Biochemist: Which surface of the target does this minibinder cover? The target is the flagellar protein FlgN from Bacillaceae: MQAEKLIQTLEKLLQLHQNLHKITLQKTESLKSENVEQIKELLKKEQMFLQAIKQIEAERIQETITFLGSEGDLTLSACIEKAKGEQKESLKVIAKEFKETMDKLKEANLLNRELTQQALQFVSISLDMLMPQESFTNYQRPDQNQTQTEKRRRSLFDSQV

The starting binder is: MDLFDKYQKLADEFDEIIDEFDDDDDDDDDDDDETIDLILIIRELTFILFIFFYKYPDNFINR

Backbone model:
Amino acid sequence: MQAEKLIQTLEKLLQLHQNLHKITLQKTESLKSENVEQIKELLKKEQMFLQAIKQIEAERIQETITFLGSEGDLTLSACIEKAKGEQKESLKVIAKEFKETMDKLKEANLLNRELTQQALQFVSISLDMLMPQESFTNYQRPDQNQTQTEKRRRSLFDSQV
Amino acid sequence: MDLFDKYQKLADEFDEIIDEFDDDDDDDDDDDDETIDLILIIRELTFILFIFFYKYPDNFINR
């Protein structure tokens, strides 16, 4: 059984993930500089690559089934074990590069998540200083349970009783 | 609901908020609320990507 079509599809998937990694790194810089217009453009590119990955992954799944000829363990390692000669070596190189790329994507995405959480904490702290600072001064003894933590919603409700 | 569909809906919501922000008359009296909404959307998008990147290696590449 020839692995040529599987290899071509895996090379395309690898390139798509490598491009996605570049976008993820650009998002890191946009998050640091608070450049929301650049984030908007990067999200559009990211969605395009994710959609392409979805389509090509469907092809890769079928080609893996066709190549392995069984329902058993449908993994890249199984493909490497079955492949011979030059195709086996190509799959080994692809496997190494894919693992490296996925590790880089995970690392970059985790950093972007942390930067996003820090930005959220900063804005939340700033809002607390602006919005509840009058209430914060008097918050130390809440006599009733209808709490000041709900005041921004409840102010709209309490007008007509 | 498919993770890609959820990503697309959130990315569309981000784009809509940005378009309203750019269309603002520069008085920016609601900028903090929209900034929070944008940050929350980005956080959800990074969570979706986290699920995608961890599931893909476990199911095909790392086994």

Structural biologist: A long, mostly helical face, with hydrophobic side chains flanked by charged ones. The binder's first helix lies along target residues 36 to 54, while its second runs from target V123 past M102 to L76. All structures here are modelled, and the effects on binding are estimates that no experiment has tested.

Biochemist: Each round swaps binder residues in the parent, the best design so far. Suppose we introduce F14->Q + L45->Y + Y56->F. What happens to binding?

Structural biologist: Predicted binding decreases sharply, and no reliable pose emerges. In the parent, binder F14 and L45 both touch target L43, and Y56 hydrogen-bonds to target E57. Added polarity against L43 or the missing hydroxyl could each be responsible.

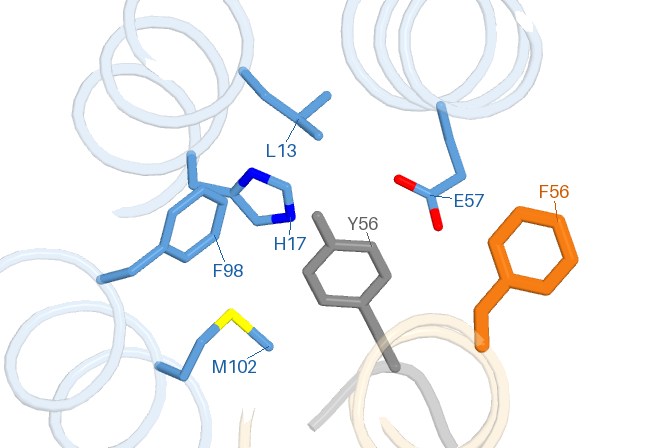
Y56->F near target E57, F98 and M102, with the old side chain gray, the new one orange and target residues blue. Dashes in these pictures mark polar contacts in a single prediction; some don't hold up in repeat predictions, and the text doesn't count them.

Biochemist: Is Y7->R + D22->N + I42->V a favourable change?

Structural biologist: No, it is predicted to be strongly unfavourable, with no dependable pose. Binder Y7 hydrogen-bonds to target E46 and lies against L50, while I42 nestles among target L31, I39 and T116. Disturbing those contacts may outweigh any relief of the repulsion between binder D22 and target E37.

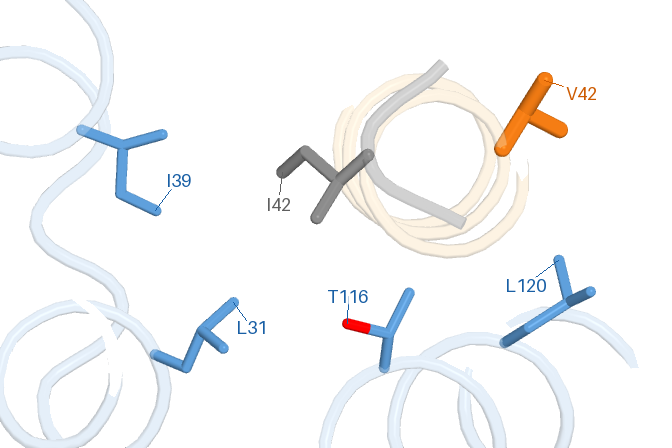
I42->V, overlaid on the parent's pose, near target L31, I39 and T116.

Biochemist: How would binding shift if the binder took on I39->Y?

Structural biologist: It is predicted to strengthen, so this becomes the parent. Tyrosine keeps isoleucine's contacts with target T116, A119 and L120, and its larger ring may cover that patch better. The pose also shifts, adding contacts with target V36, Q47 and R113.

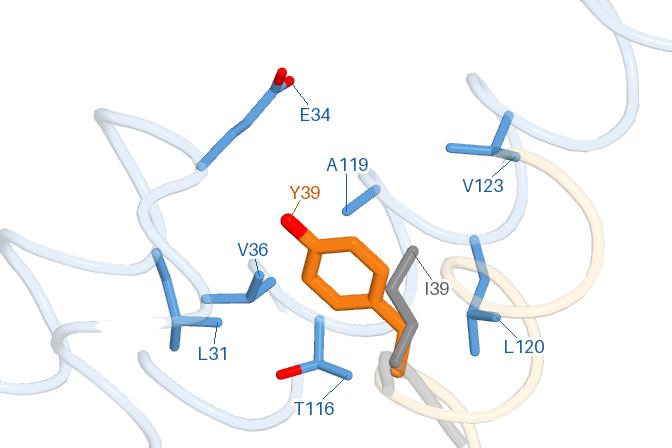
I39->Y near target T116, A119 and L120.

Biochemist: What happens in the Y39->Q variant?

Structural biologist: Predicted binding goes far down, and the model cannot place the binder reliably. Both isoleucine and tyrosine offer target A119 and L120 a broad nonpolar surface, which glutamine presumably cannot match.

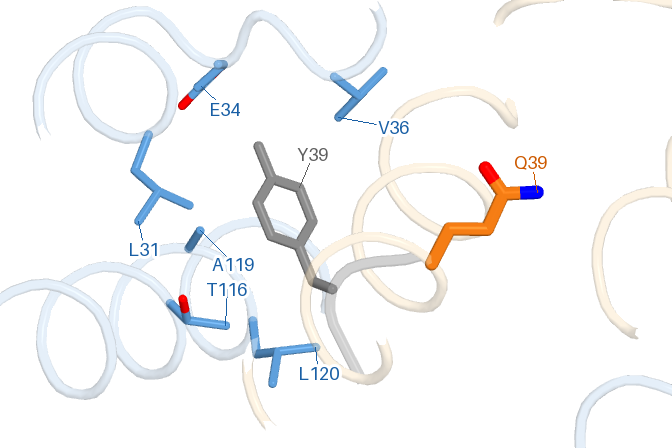
Y39->Q, overlaid on the parent's pose, near target T116, A119 and L120.

Biochemist: Suppose we introduce L40->E. What follows?

Structural biologist: Expected binding decreases steeply, without a trustworthy pose. Binder L40 rests on target L120, and a carboxylate would probably pay heavily for shedding water beside that leucine.

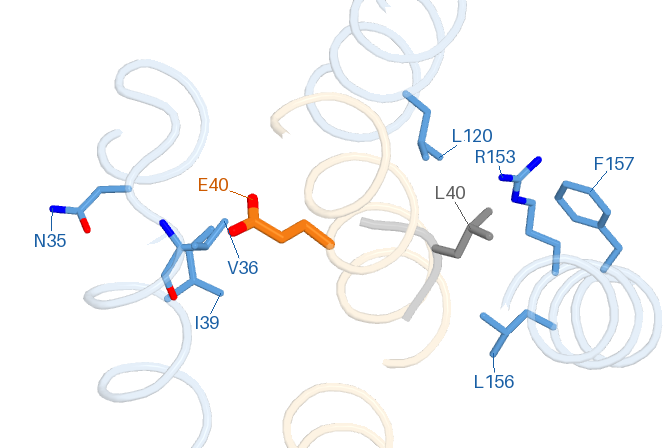
L40->E, overlaid on the parent's pose, near target V36, I39 and L120.

Biochemist: Is D58->H favourable for binding?

Structural biologist: No, the prediction is strongly unfavourable, again with no settled pose. Binder D58 has no consistent target partner, so the contacts don't explain this.

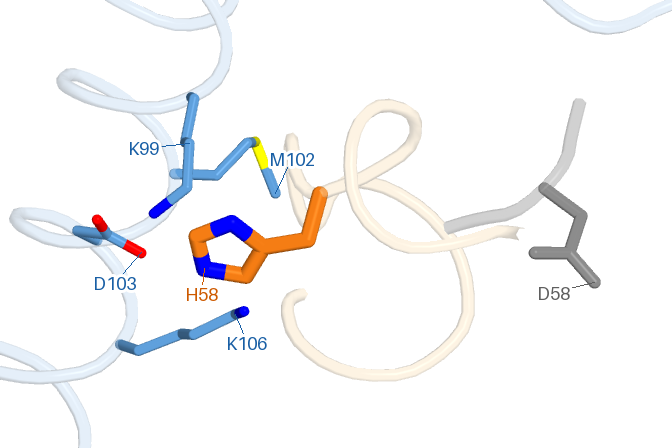
D58->H, overlaid on the parent's pose, near target K99, D103 and K106.

Biochemist: How would binding shift with D33->Q + F47->N + P57->M?

Structural biologist: It should strengthen, by the prediction, and all three carry forward. Binder N47 hydrogen-bonds to target R113, which phenylalanine only grazed. M57 settles on target M102, where the parent's proline had no steady hold, and methionine generally suits a helix better. Position 33 still just brushes target L127. The credit can't be divided.

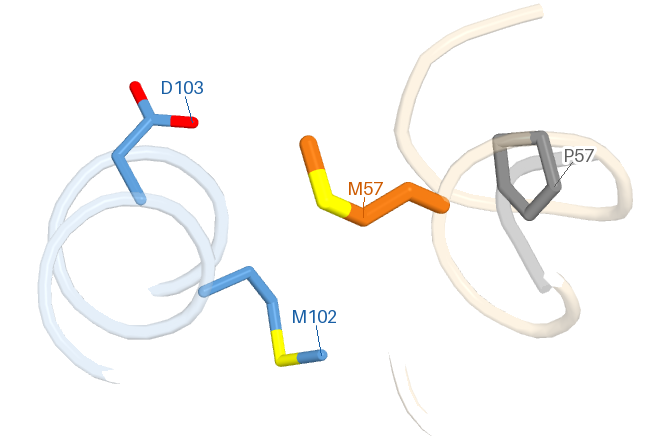
P57->M beside target M102 and D103.

Biochemist: What happens in the I18->V variant?

Structural biologist: Predicted binding stays put, and so does the parent. The smaller side chain keeps target K40 and trades V36 for E37, apparently an even exchange.

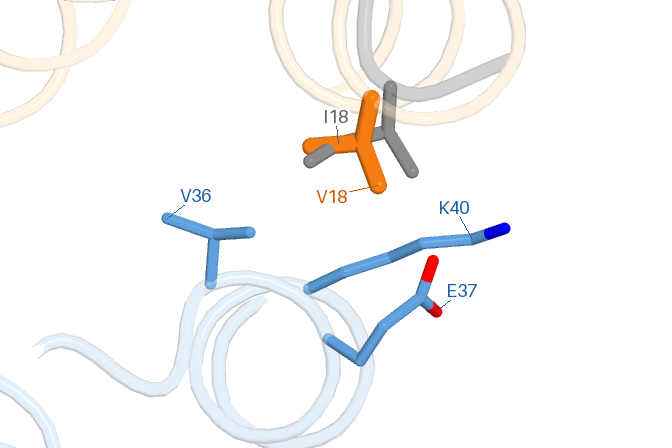
I18->V near target V36, E37 and K40.

Biochemist: Say we introduce L45->F + F60->H. What does binding do?

Structural biologist: It decreases greatly in the model, and the pose moves. Binder 45 still touches target L43. Histidine at 60 keeps the backbone hydrogen bond to target L76 but loses phenylalanine's packing against L10, R60, T75 and L76. That loss is a plausible cause, though extra bulk at 45 may contribute.

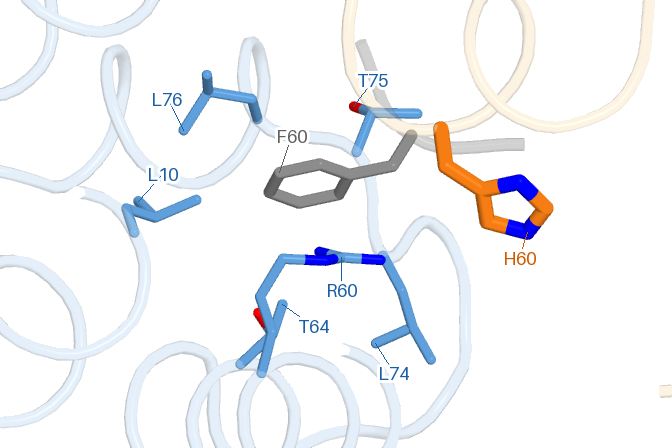
F60->H near target L10, R60, T75 and L76.

Biochemist: Is F50->I + F53->I a favourable change?

Structural biologist: Yes, it is predicted to be favourable, giving a new parent. Binder 50 keeps target L110 and exchanges K106 for N109 and R113. Binder 53 gives up target L20 and gains K106, keeping M102, L105 and N109. Together, the compact side chains may seat better against this target helix.

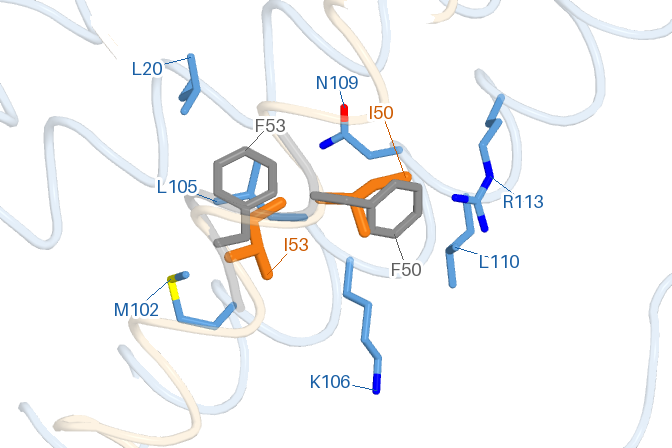
F50->I + F53->I near target M102, L105, K106, N109, L110 and R113.

Biochemist: How would binding shift with A11->E + D32->N + I53->V?

Structural biologist: The model expects it to weaken. Valine at 53 no longer reaches target N109, and binder 11 moves from target Q47 to L43, putting a charge against a leucine. Either could outweigh the new contact between binder N32 and target L127.

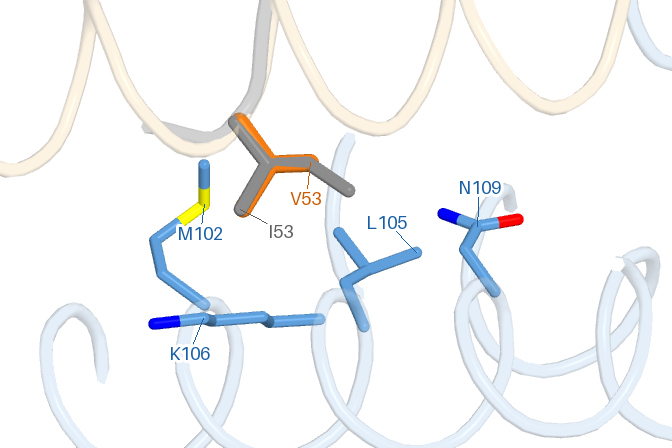
I53->V near target M102, L105, K106 and N109.

Biochemist: What about the Q8->G + F60->I variant?

Structural biologist: Predicted binding goes down. Isoleucine at 60 retains target R60 and L76 but loses L10, L74 and T75, and binder R63 lets go of target S77. Binder Q8 hardly touched the target, though glycine could destabilize the first helix.

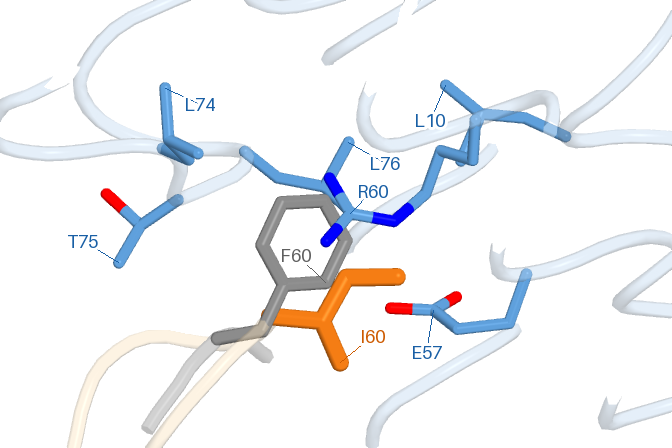
F60->I near target L10, R60, L74, T75 and L76.

Biochemist: Suppose we introduce L40->M + I53->W + F60->Q. What then?

Structural biologist: Computed binding decreases sharply. Binder M40 keeps target L120. W53 reaches target L20 and hydrogen-bonds to H17, but leaves L105, K106 and N109. Q60 merely skims the phenylalanine's pocket and loses the backbone bond to target L76. I suspect those losses outweigh the new contacts.

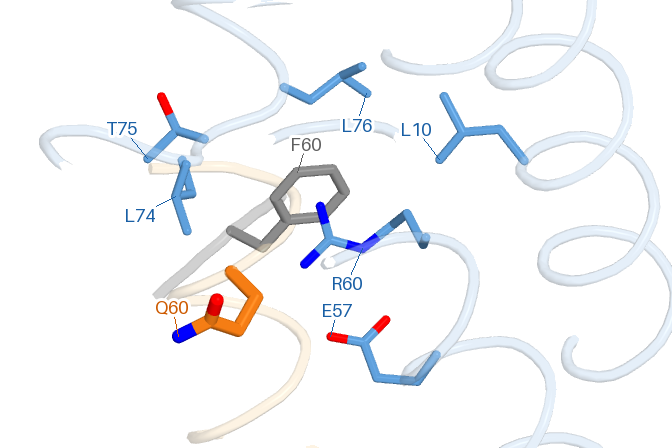
F60->Q near target L10, R60, T75 and L76.

Biochemist: Is F14->E + Y39->R + F60->M favourable?

Structural biologist: No, it is strongly unfavourable in the prediction. Binder 14 loses target K40 and L43. R39 forms a salt bridge with target E34 but gives up L31, V36 and T116. M60 finds target F98 while losing L10, L74 and T75. The new charge pairing seems a poor return for three aromatic rings.

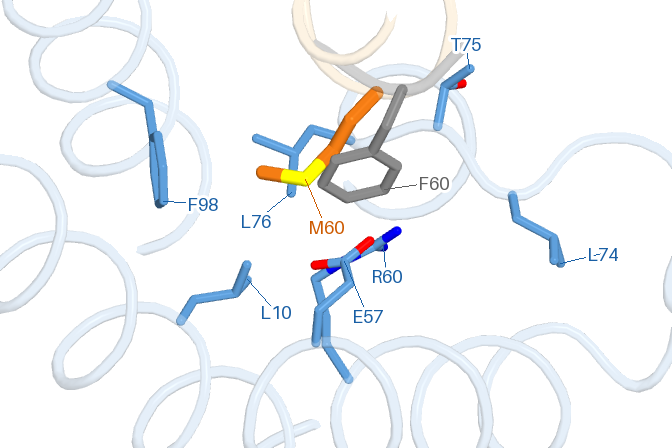
F60->M near target L10, R60, L76 and F98.

Biochemist: How would binding shift if the binder took on T35->F?

Structural biologist: The model expects no real shift, so the parent stands. Binder 35 switches from target V123 to V36, while Y39 loses V36. The ring appears simply to redistribute contacts.

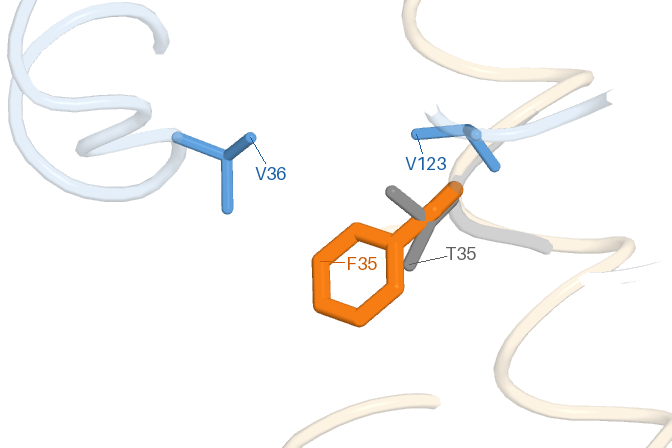
T35->F near target V36 and V123.

Biochemist: What happens in the I36->L + L49->Q variant?

Structural biologist: Predicted binding stays about level, and neither swap is kept. Binder 36 still touches target V123. Binder 49 trades packing against target L50 and N109 for a hydrogen bond to E46, which may compensate.

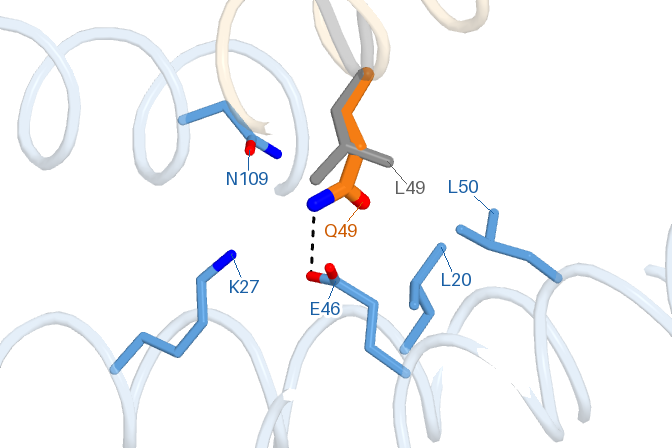
L49->Q near target E46, L50 and N109.

Biochemist: Say we introduce T46->N + L49->V + F60->W. What does binding do?

Structural biologist: It is predicted to decrease. Binder N46 gains hydrogen bonds to target N109 and the R113 backbone, but binder N47 loses its bond to R113. V49 barely reaches leucine's partners, and W60 exchanges target L74 and T75 for F98. Any of these could contribute.

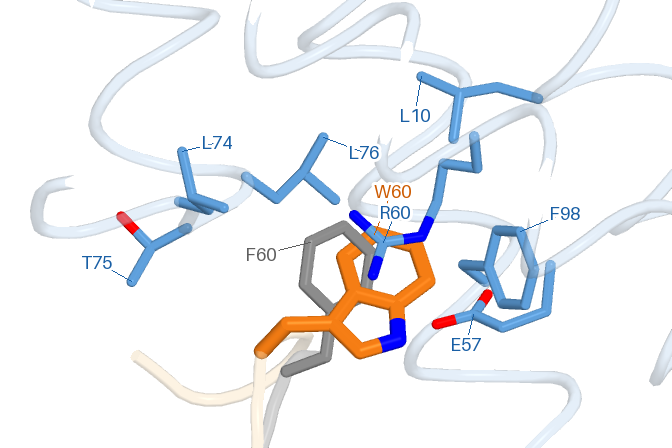
F60->W near target L10, R60, L76 and F98.

Biochemist: Is D15->L + I18->Y + D32->V a favourable change?

Structural biologist: Yes, favourable by the prediction, and all three are kept. Binder L15 lies against target K40 and K44, which aspartate only brushed, plausibly using the lysines' hydrocarbon stems. Y18 retains target V36, E37 and K40, and V32 gains target L127. Better nonpolar coverage may offset the lost salt bridge between binder D19 and target K40, though no swap is isolated.

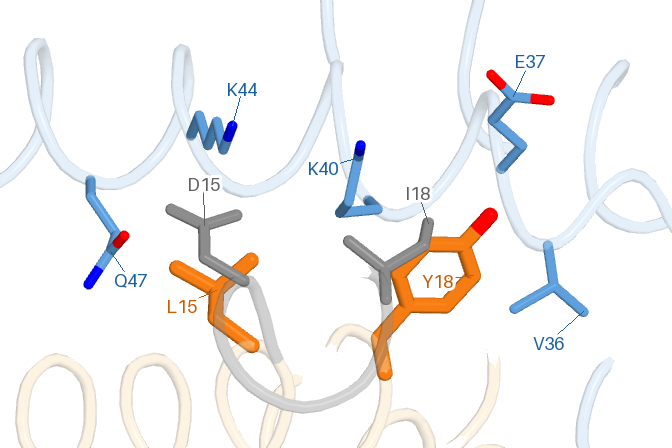
D15->L + I18->Y near target V36, E37, K40 and K44.

Biochemist: Which design comes out best overall?

Structural biologist: That one, with a confidently modelled interface and predicted binding far better than the start's. Its sequence is: MDLFDKYQKLADEFLEIYDEFDDDDDDDDDDVQETIDLYLIIRELTNILIIFIYKYMDNFINR

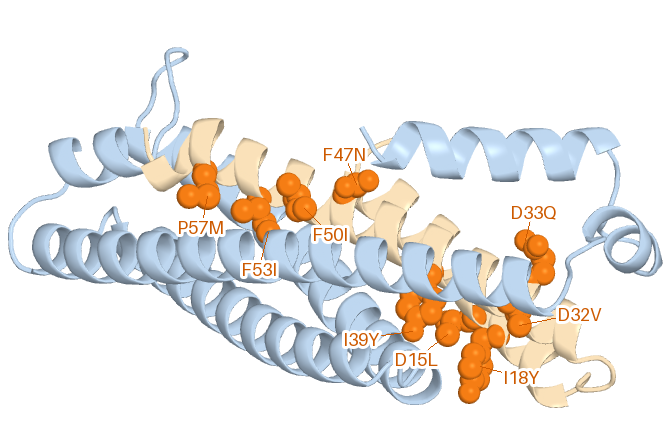
The final complex, with the target pale blue, the binder pale orange and side chains that differ from the start as orange spheres.

Biochemist: So what does this target want from a binder?

Structural biologist: The predictions favour nonpolar coverage along both binder helices. The clearest evidence is at target A119 and L120, where single swaps support tyrosine at binder 39 and leucine over glutamate at 40.

Grouped swaps suggest the rest. Binder 50 and 53 suit isoleucine and 57 methionine, against the target helix from M102 to R113. Binder F60 fits beside target L10 and L76, and every replacement came in a round with weaker predicted binding, though never alone. The best design also keeps binder F14 and L45 on target L43 and I42 on target T116, adding L15, Y18 and V32 at the edges. Its polar groups have partners: binder Y7, N47 and Y56 hydrogen-bond to target E46, R113 and E57, respectively.

The predictions argue against glutamine at binder 39, a negative charge at 40, histidine at 58 and, more tentatively, giving up well-packed hydrophobic side chains for an extra hydrogen bond or salt bridge.